Shaping a nanobody against RepA

A tyrosine lies on a strand of our target, with a glutamate two places to either side and a valine and an arginine nearby. It marks the site we are looking at on replication protein RepA from a Thermococci archaeon, and our binder is a nanobody. Every structure and binding effect here is a computed estimate, which only experiments could confirm.

The target sequence: MKRRRAAPREIGEIKANDVRVRLIGVVISRTGDGDLIIDDGTGQARIVGDEIPEVPLKAVVKVIGRVVQEDPPEIYAEIVKDISNINREYYKKLVKLRREVGV

The starting nanobody: DVQLQESGGGLVQAGGSLRLSCAASGSISRMDLMGWWRQAPGKEREFVARIFRSGSTGLADSVKGRFTISIDSAENTLALQMNRLKPEDTAVYYCFAYSGLDYWGQGTQVTVSS

Here is the predicted structure of the unmutated complex.
């Protein structure tokens, strides 16, 4: 079975014709429906789906999924993996970058 | 392999309604994500509405309150009810389904005259 390759993206560079993407970002919010809002310093994306795991706020997550819409970005998640412990230096960079740009 | 076929497009005056249907060659209720995208001349294809296997729906801001997406399990069809149509809704509307791979219909033209 063929499977589309997930393109690595920063949230701000998600394109209209992207299909599957890989995002890395900090969880900044959870909605009442269980969706995640993640921020990678270039934008915010809503992570939606039937099987979104419970991850804590401020966790660094890797998301692989299908782009539903680009503006505002909404991603149907196939994989959400908490990578906070593996990527502590990356997490610190994301938090610092976000503060420097005033978001 | 899933084949999708849209129907129900046409010409309608502003303020009018249309109902689009999308028939599938396989069980549509087993798809993870289904929906409608549209493309106006000279523009990129844009999201209109989606529905998950769970029944959870989402709509683009530009169509909220006017459009409704649904699945008719008895007919094995995905539907888009479009009310209070505006000239800005003029586009080719594509049925979409996803379960690891993209499946697209051929599109149906909707033209809304003022």

Numbering runs sequentially along each chain, with no antibody scheme. Our tyrosine is the target's Tyr76, and the binder starts with Asp32, Leu33 and Phe52 against it. Framework residues Trp37 and Phe47 cover the target's Val68, while the binder's third loop, CDR3, meets Arg66 and Glu78. All mutations are in the binder, and each candidate is built on and compared with the best design so far.

1. We begin with Arg30Glu and Ser56Arg, which together are expected to enhance affinity greatly. Position 30, in CDR1, has no lasting target contact before or after. In CDR2, Ser56 had none either, but Arg56 forms salt bridges with the target's Asp33 and Asp35 and hydrogen-bonds to its Gly49 backbone. A long, positive side chain suits this acidic patch and is the likelier cause, though the mutations are not tested separately. Both carry forward.

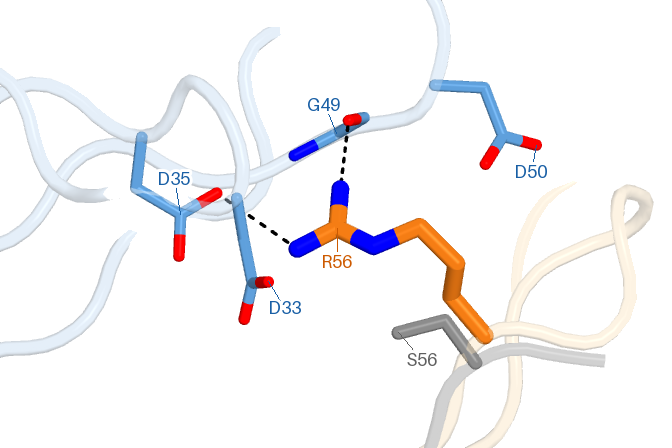
Ser56Arg, with the old side chain in gray, the new one in orange, and target residues Asp33, Asp35, Gly49 and Asp50 in blue. In every panel, a dashed line is a polar contact in that particular model; the text goes by what most predictions agree on, which may be fewer bonds.

2. Tyr98Phe, in CDR3, is disfavored by the calculation. The ring still lies against the target's Arg66, Tyr76 and Glu78, but the tyrosine's hydrogen bonds to Arg20 and Glu78 are gone. Only a hydroxyl has been removed, which suggests that these charged neighbors want a polar partner as well as a flat surface. We keep Tyr98.

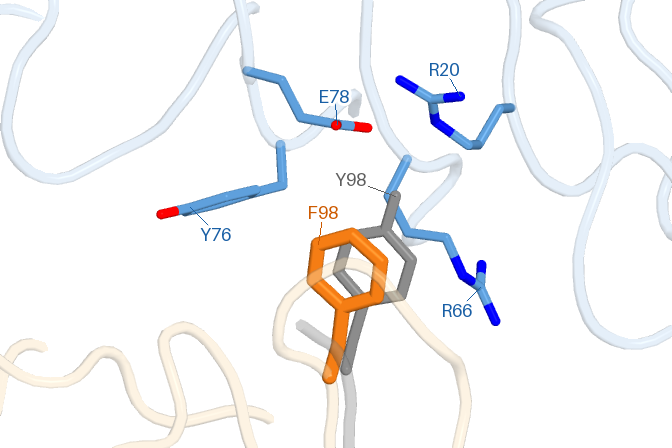
Tyr98Phe with the target's Arg20, Arg66, Tyr76 and Glu78.

3. Next come Phe52Tyr and Phe96Asp, and the predicted effect is strongly negative. Phe52, in CDR2, had rested on the target's Val48, Gly49, Asp50 and Tyr76, and Phe96, in CDR3, on Arg66. The candidate cannot be placed reliably on the target, so we have no new contacts to read and cannot divide the blame. Neither mutation stays.

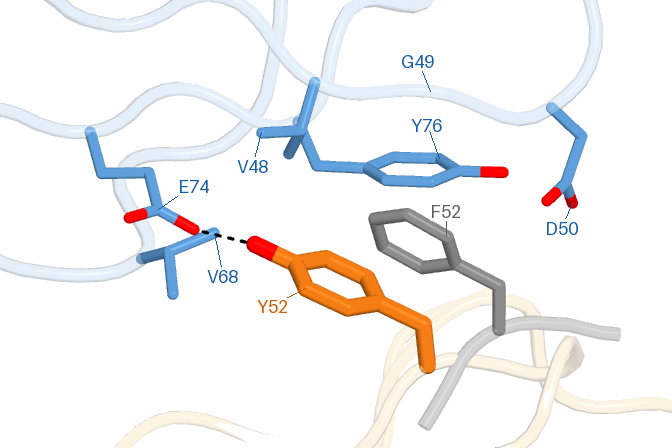
Phe52Tyr amid target residues including Val48, Gly49, Asp50 and Tyr76.

4. With Ser99Arg, the modelled interface improves. The CDR3 serine had no stable contact, whereas the arginine lies against the target's Met1, which the binder's Leu101 lets go. Next door, Gly100 gains a backbone-to-backbone hydrogen bond with the target's Arg4. No new salt bridge appears, so the benefit may come from how the loop settles against the target's N-terminus. This becomes the best design so far.

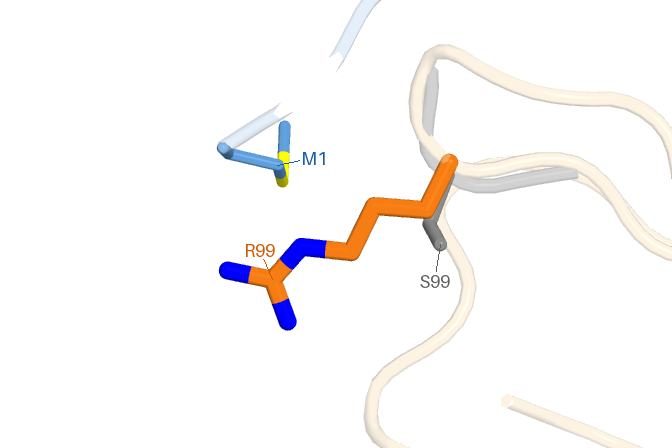
Ser99Arg beside the target's Met1.

5. Tyr98Phe, now alongside Arg99, is expected to reduce affinity sharply. The tyrosine had hydrogen-bonded to the target's Arg20 and Glu78 and pressed against Arg66 and Glu78. With phenylalanine, no dependable binding arrangement emerges. The hydroxyl again seems important, although the contacts do not explain why the penalty is larger this time. Tyrosine remains.

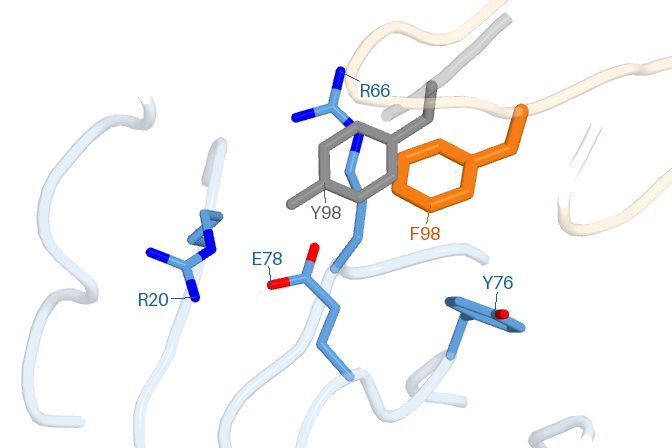
Tyr98Phe shown with target residues Arg20, Arg66, Tyr76 and Glu78.

6. Arg50Asn, in CDR2, makes the modelled interface deteriorate badly. The arginine's salt bridge with the target's Glu74 disappears, and the short, neutral asparagine only grazes Val68. Other contacts shift: the binder's Leu33 leaves Tyr76, Trp37 trades Val68 for Ala16, and Arg56 comes near a like charge, the target's Arg46. The bridge probably helps hold the whole face in register, and we retain Arg50.

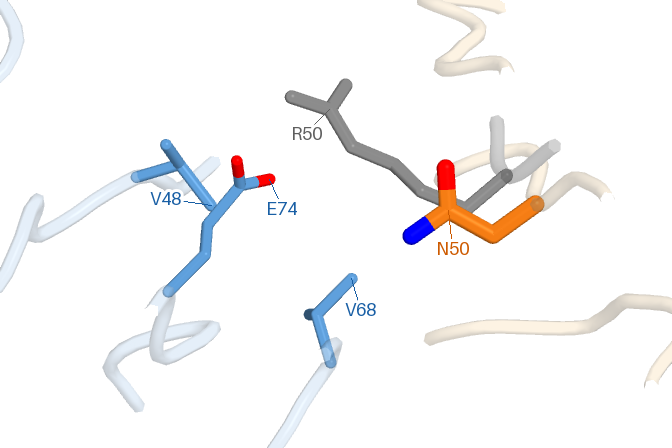
Arg50Asn with the target's Val48, Val68 and Glu74.

7. Phe96Asp on its own is heavily disfavored. The phenylalanine had leaned on the target's Arg66, and the aspartate version yields no trustworthy complex. You might expect an acid to welcome an arginine, but the binder's Asp102 already pairs with it, and the ring's broad surface seems more valuable. This mutation could be enough to explain candidate 3, leaving Phe52Tyr unresolved. We keep Phe96.

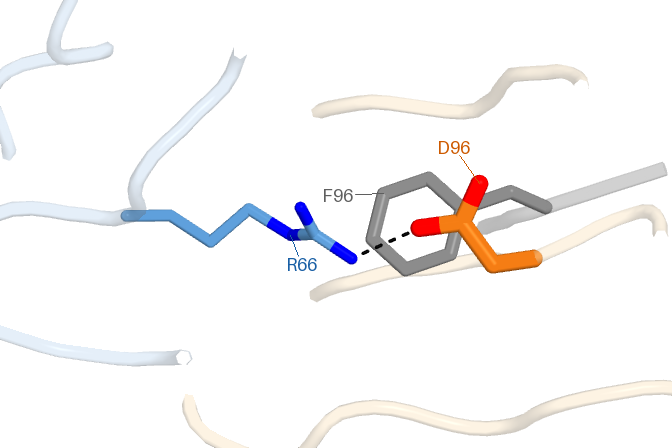
Phe96Asp next to the target's Arg66.

8. For Ser54Asn with Gly100Leu, the predicted effect is large and negative. In CDR2, Ser54 had hydrogen-bonded to the target's Asp50 through both side chain and backbone, while asparagine hardly reaches it. In CDR3, Leu100 loses the glycine's backbone bond to the target's Arg4 and merely brushes Arg3. The binder's Leu33 and Phe52 also lose packing. With two loops disturbed, either mutation could be responsible, and both are dropped.

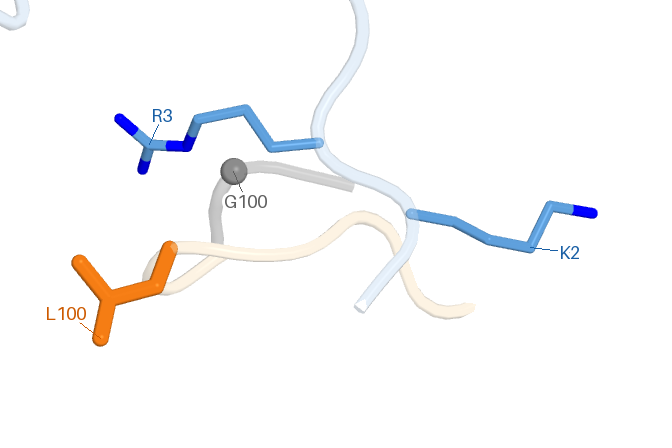
Gly100Leu near the target's Lys2 and Arg3.

9. Gly100Arg is expected to reduce affinity substantially. Again the backbone bond to the target's Arg4 gives way to a faint contact with Arg3, and the binder's Arg99 loses Met1. A positive charge is an awkward neighbor for this basic tail. But the leucine candidate lost the same bond, so bulk or restricted backbone shape may be the shared problem. Glycine stays.

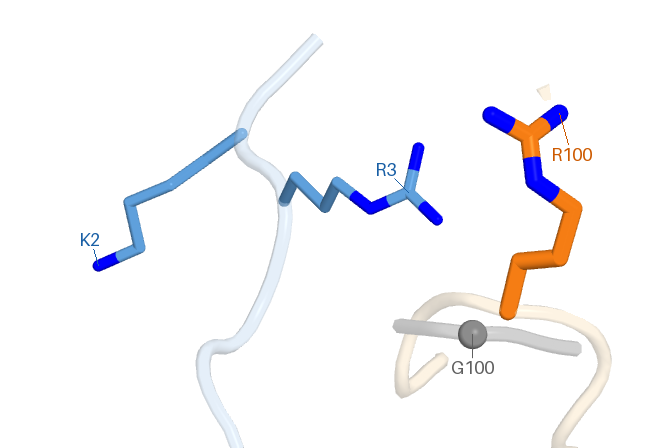
Gly100Arg with the target's Lys2 and Arg3.

10. The calculation favors Phe52Leu. Leucine keeps the packing on the target's Gly49, Asp50 and Tyr76 but gives up Val48, which the binder's Arg50 takes over. Arg56 adds a salt bridge to the target's Asp50 and a hydrogen bond to its Asp33 backbone, and a like-charge encounter between binder Glu44 and target Glu70 disappears. The smaller side chain plausibly lets CDR2 settle closer, outweighing the loss of Gly100's backbone bond and Leu101's contact with the target's Arg3. We carry Leu52 forward.

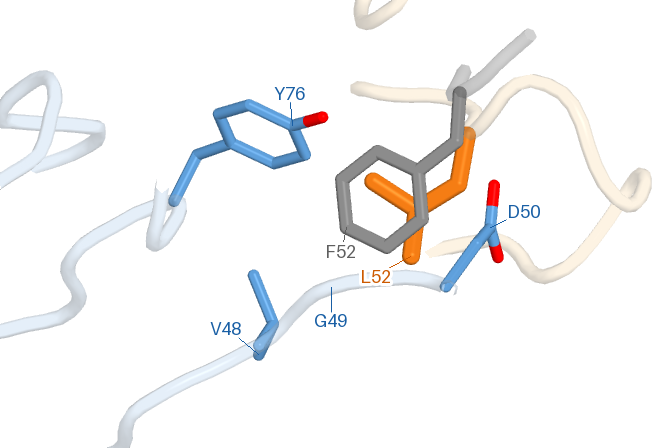
Phe52Leu against the target's Val48, Gly49, Asp50 and Tyr76.

11. Asp32Trp with Arg53Glu leaves predicted affinity about the same. In CDR1, tryptophan keeps the contact with the target's Tyr76 and extends it to Glu78. In CDR2, position 53 keeps its backbone hydrogen bond to the target's Asp50 but now puts a negative charge beside it. A gain and a loss may cancel, or both may be minor. The best design so far is unchanged.

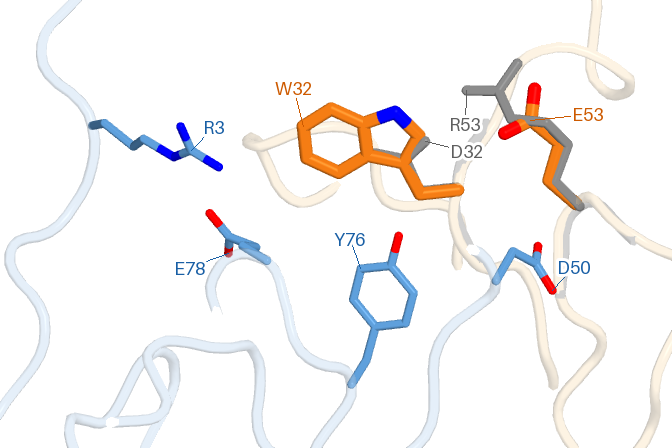
Asp32Trp and Arg53Glu with the target's Arg3, Asp50, Tyr76 and Glu78.

12. The predicted effect of Leu101Ser is neutral. This CDR3 leucine had rested on the target's Met1 and Lys2, and serine scarcely meets either. Packing from this position onto the end of the chain apparently contributes little. With nothing gained, we keep leucine.

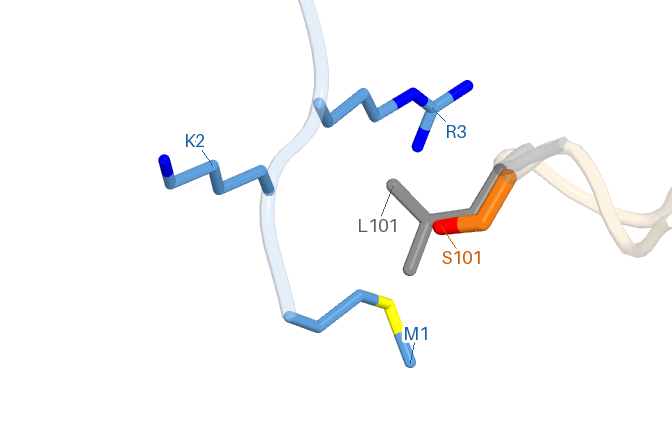
Leu101Ser beside the target's Met1, Lys2 and Arg3.

13. Leu33Asn together with Tyr98His is strongly disfavored. Both original residues, in CDR1 and CDR3, had packed against the target's Tyr76, and Tyr98 also covered Arg66 and hydrogen-bonded to Glu78. The candidate has no reliable placement. Smaller, more polar side chains may leave Tyr76 poorly covered, but we cannot separate their effects, and neither is adopted.

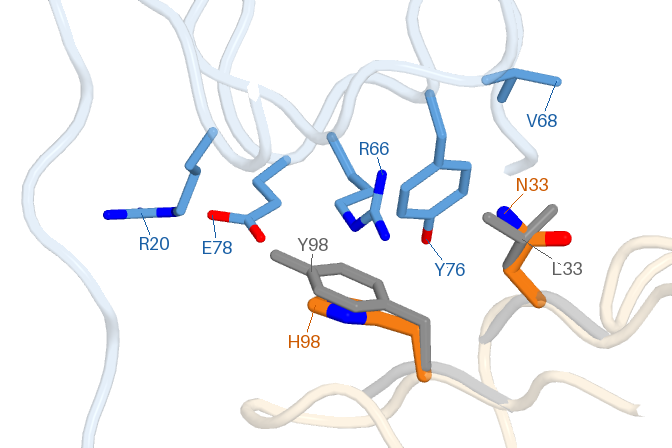
Tyr98His and Leu33Asn, laid onto the earlier design's pose, with the target's Arg20, Arg66, Val68, Tyr76 and Glu78.

14. When we combine Asp32Asn and Ser54Asp, the modelled interface deteriorates. Position 32 still touches the target's Tyr76. Position 54, however, exchanges its hydrogen bonds to the target's Asp50 for a close approach of like charges, and the binder's Leu52 and Arg56 lose that aspartate too. Repulsion is the likely explanation, and we set the pair aside.

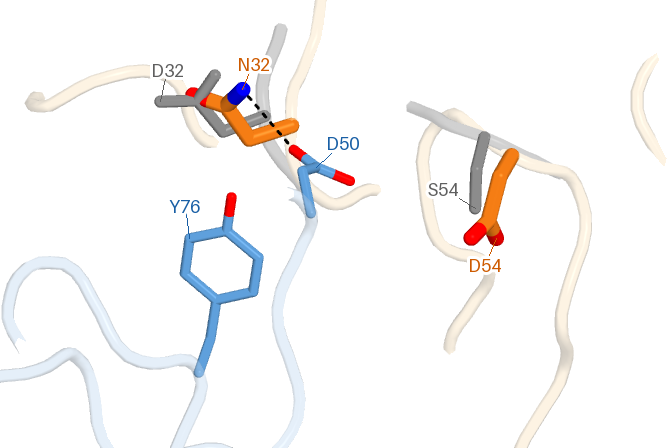
Ser54Asp and Asp32Asn with the target's Asp50 and Tyr76.

15. Arg50Met has a negative predicted effect. The arginine had packed on the target's Val48 and bridged to Glu74, while methionine packs on Val68 instead. The binder's Arg56 also rearranges, gaining a salt bridge to the target's Asp33 but losing its bridge to Asp50 and its bonds to the target backbone. Methionine's greasy length may soften the loss compared with asparagine, but neither supplies the charge. Arginine stays.

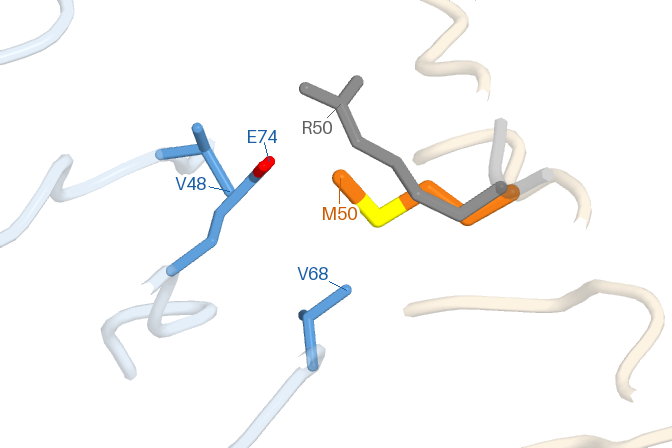
Arg50Met among the target's Val48, Val68 and Glu74.

16. Asp32Asn alone is expected to leave affinity essentially unchanged. Both side chains lie against the target's Tyr76, so the charge seems unimportant here. That points to Ser54Asp as the cause of the loss in candidate 14. We retain Asp32.

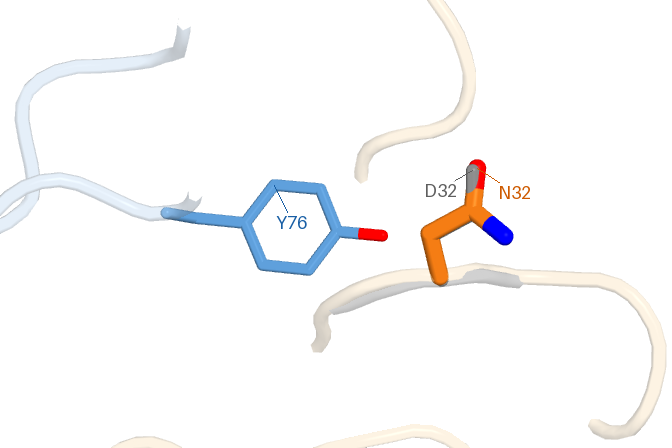
Asp32Asn against the target's Tyr76.

The best design overall is candidate 10, carrying Arg30Glu, Ser56Arg, Ser99Arg and Phe52Leu. It is predicted to bind far better than the starting nanobody, with a confidently modelled interface.

Its sequence: DVQLQESGGGLVQAGGSLRLSCAASGSISEMDLMGWWRQAPGKEREFVARILRSGRTGLADSVKGRFTISIDSAENTLALQMNRLKPEDTAVYYCFAYRGLDYWGQGTQVTVSS

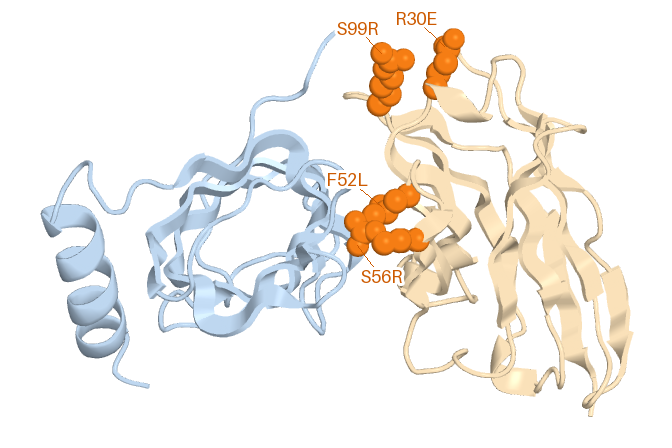
The whole final complex, with the target in pale blue, the binder in pale orange and the side chains that differ from the start as orange spheres.

So what does this target want? The predictions favor positive charge from CDR2 toward its acidic residues: binder Arg50 for Glu74, and Arg56 for the patch of Asp33, Asp35 and Asp50. Between them, they prefer leucine to phenylalanine at binder position 52, and a small hydrogen-bonding serine at 54.

In CDR3, they favor Phe96 against the target's Arg66, and Tyr98 with its hydroxyl available to Glu78. Arginine is preferred to serine at 99, although its contact with the target's Met1 does not persist, and glycine is preferred at 100. The binder's Leu33, Trp37, Phe47 and Asp102 complete the interface but are not tested individually, while positions 32 and 101 look tolerant.

The predictions argue against an acid at binder position 54 or 96, a bulky side chain at 100, a neutral one at 50, and the removal of the hydroxyl from Tyr98.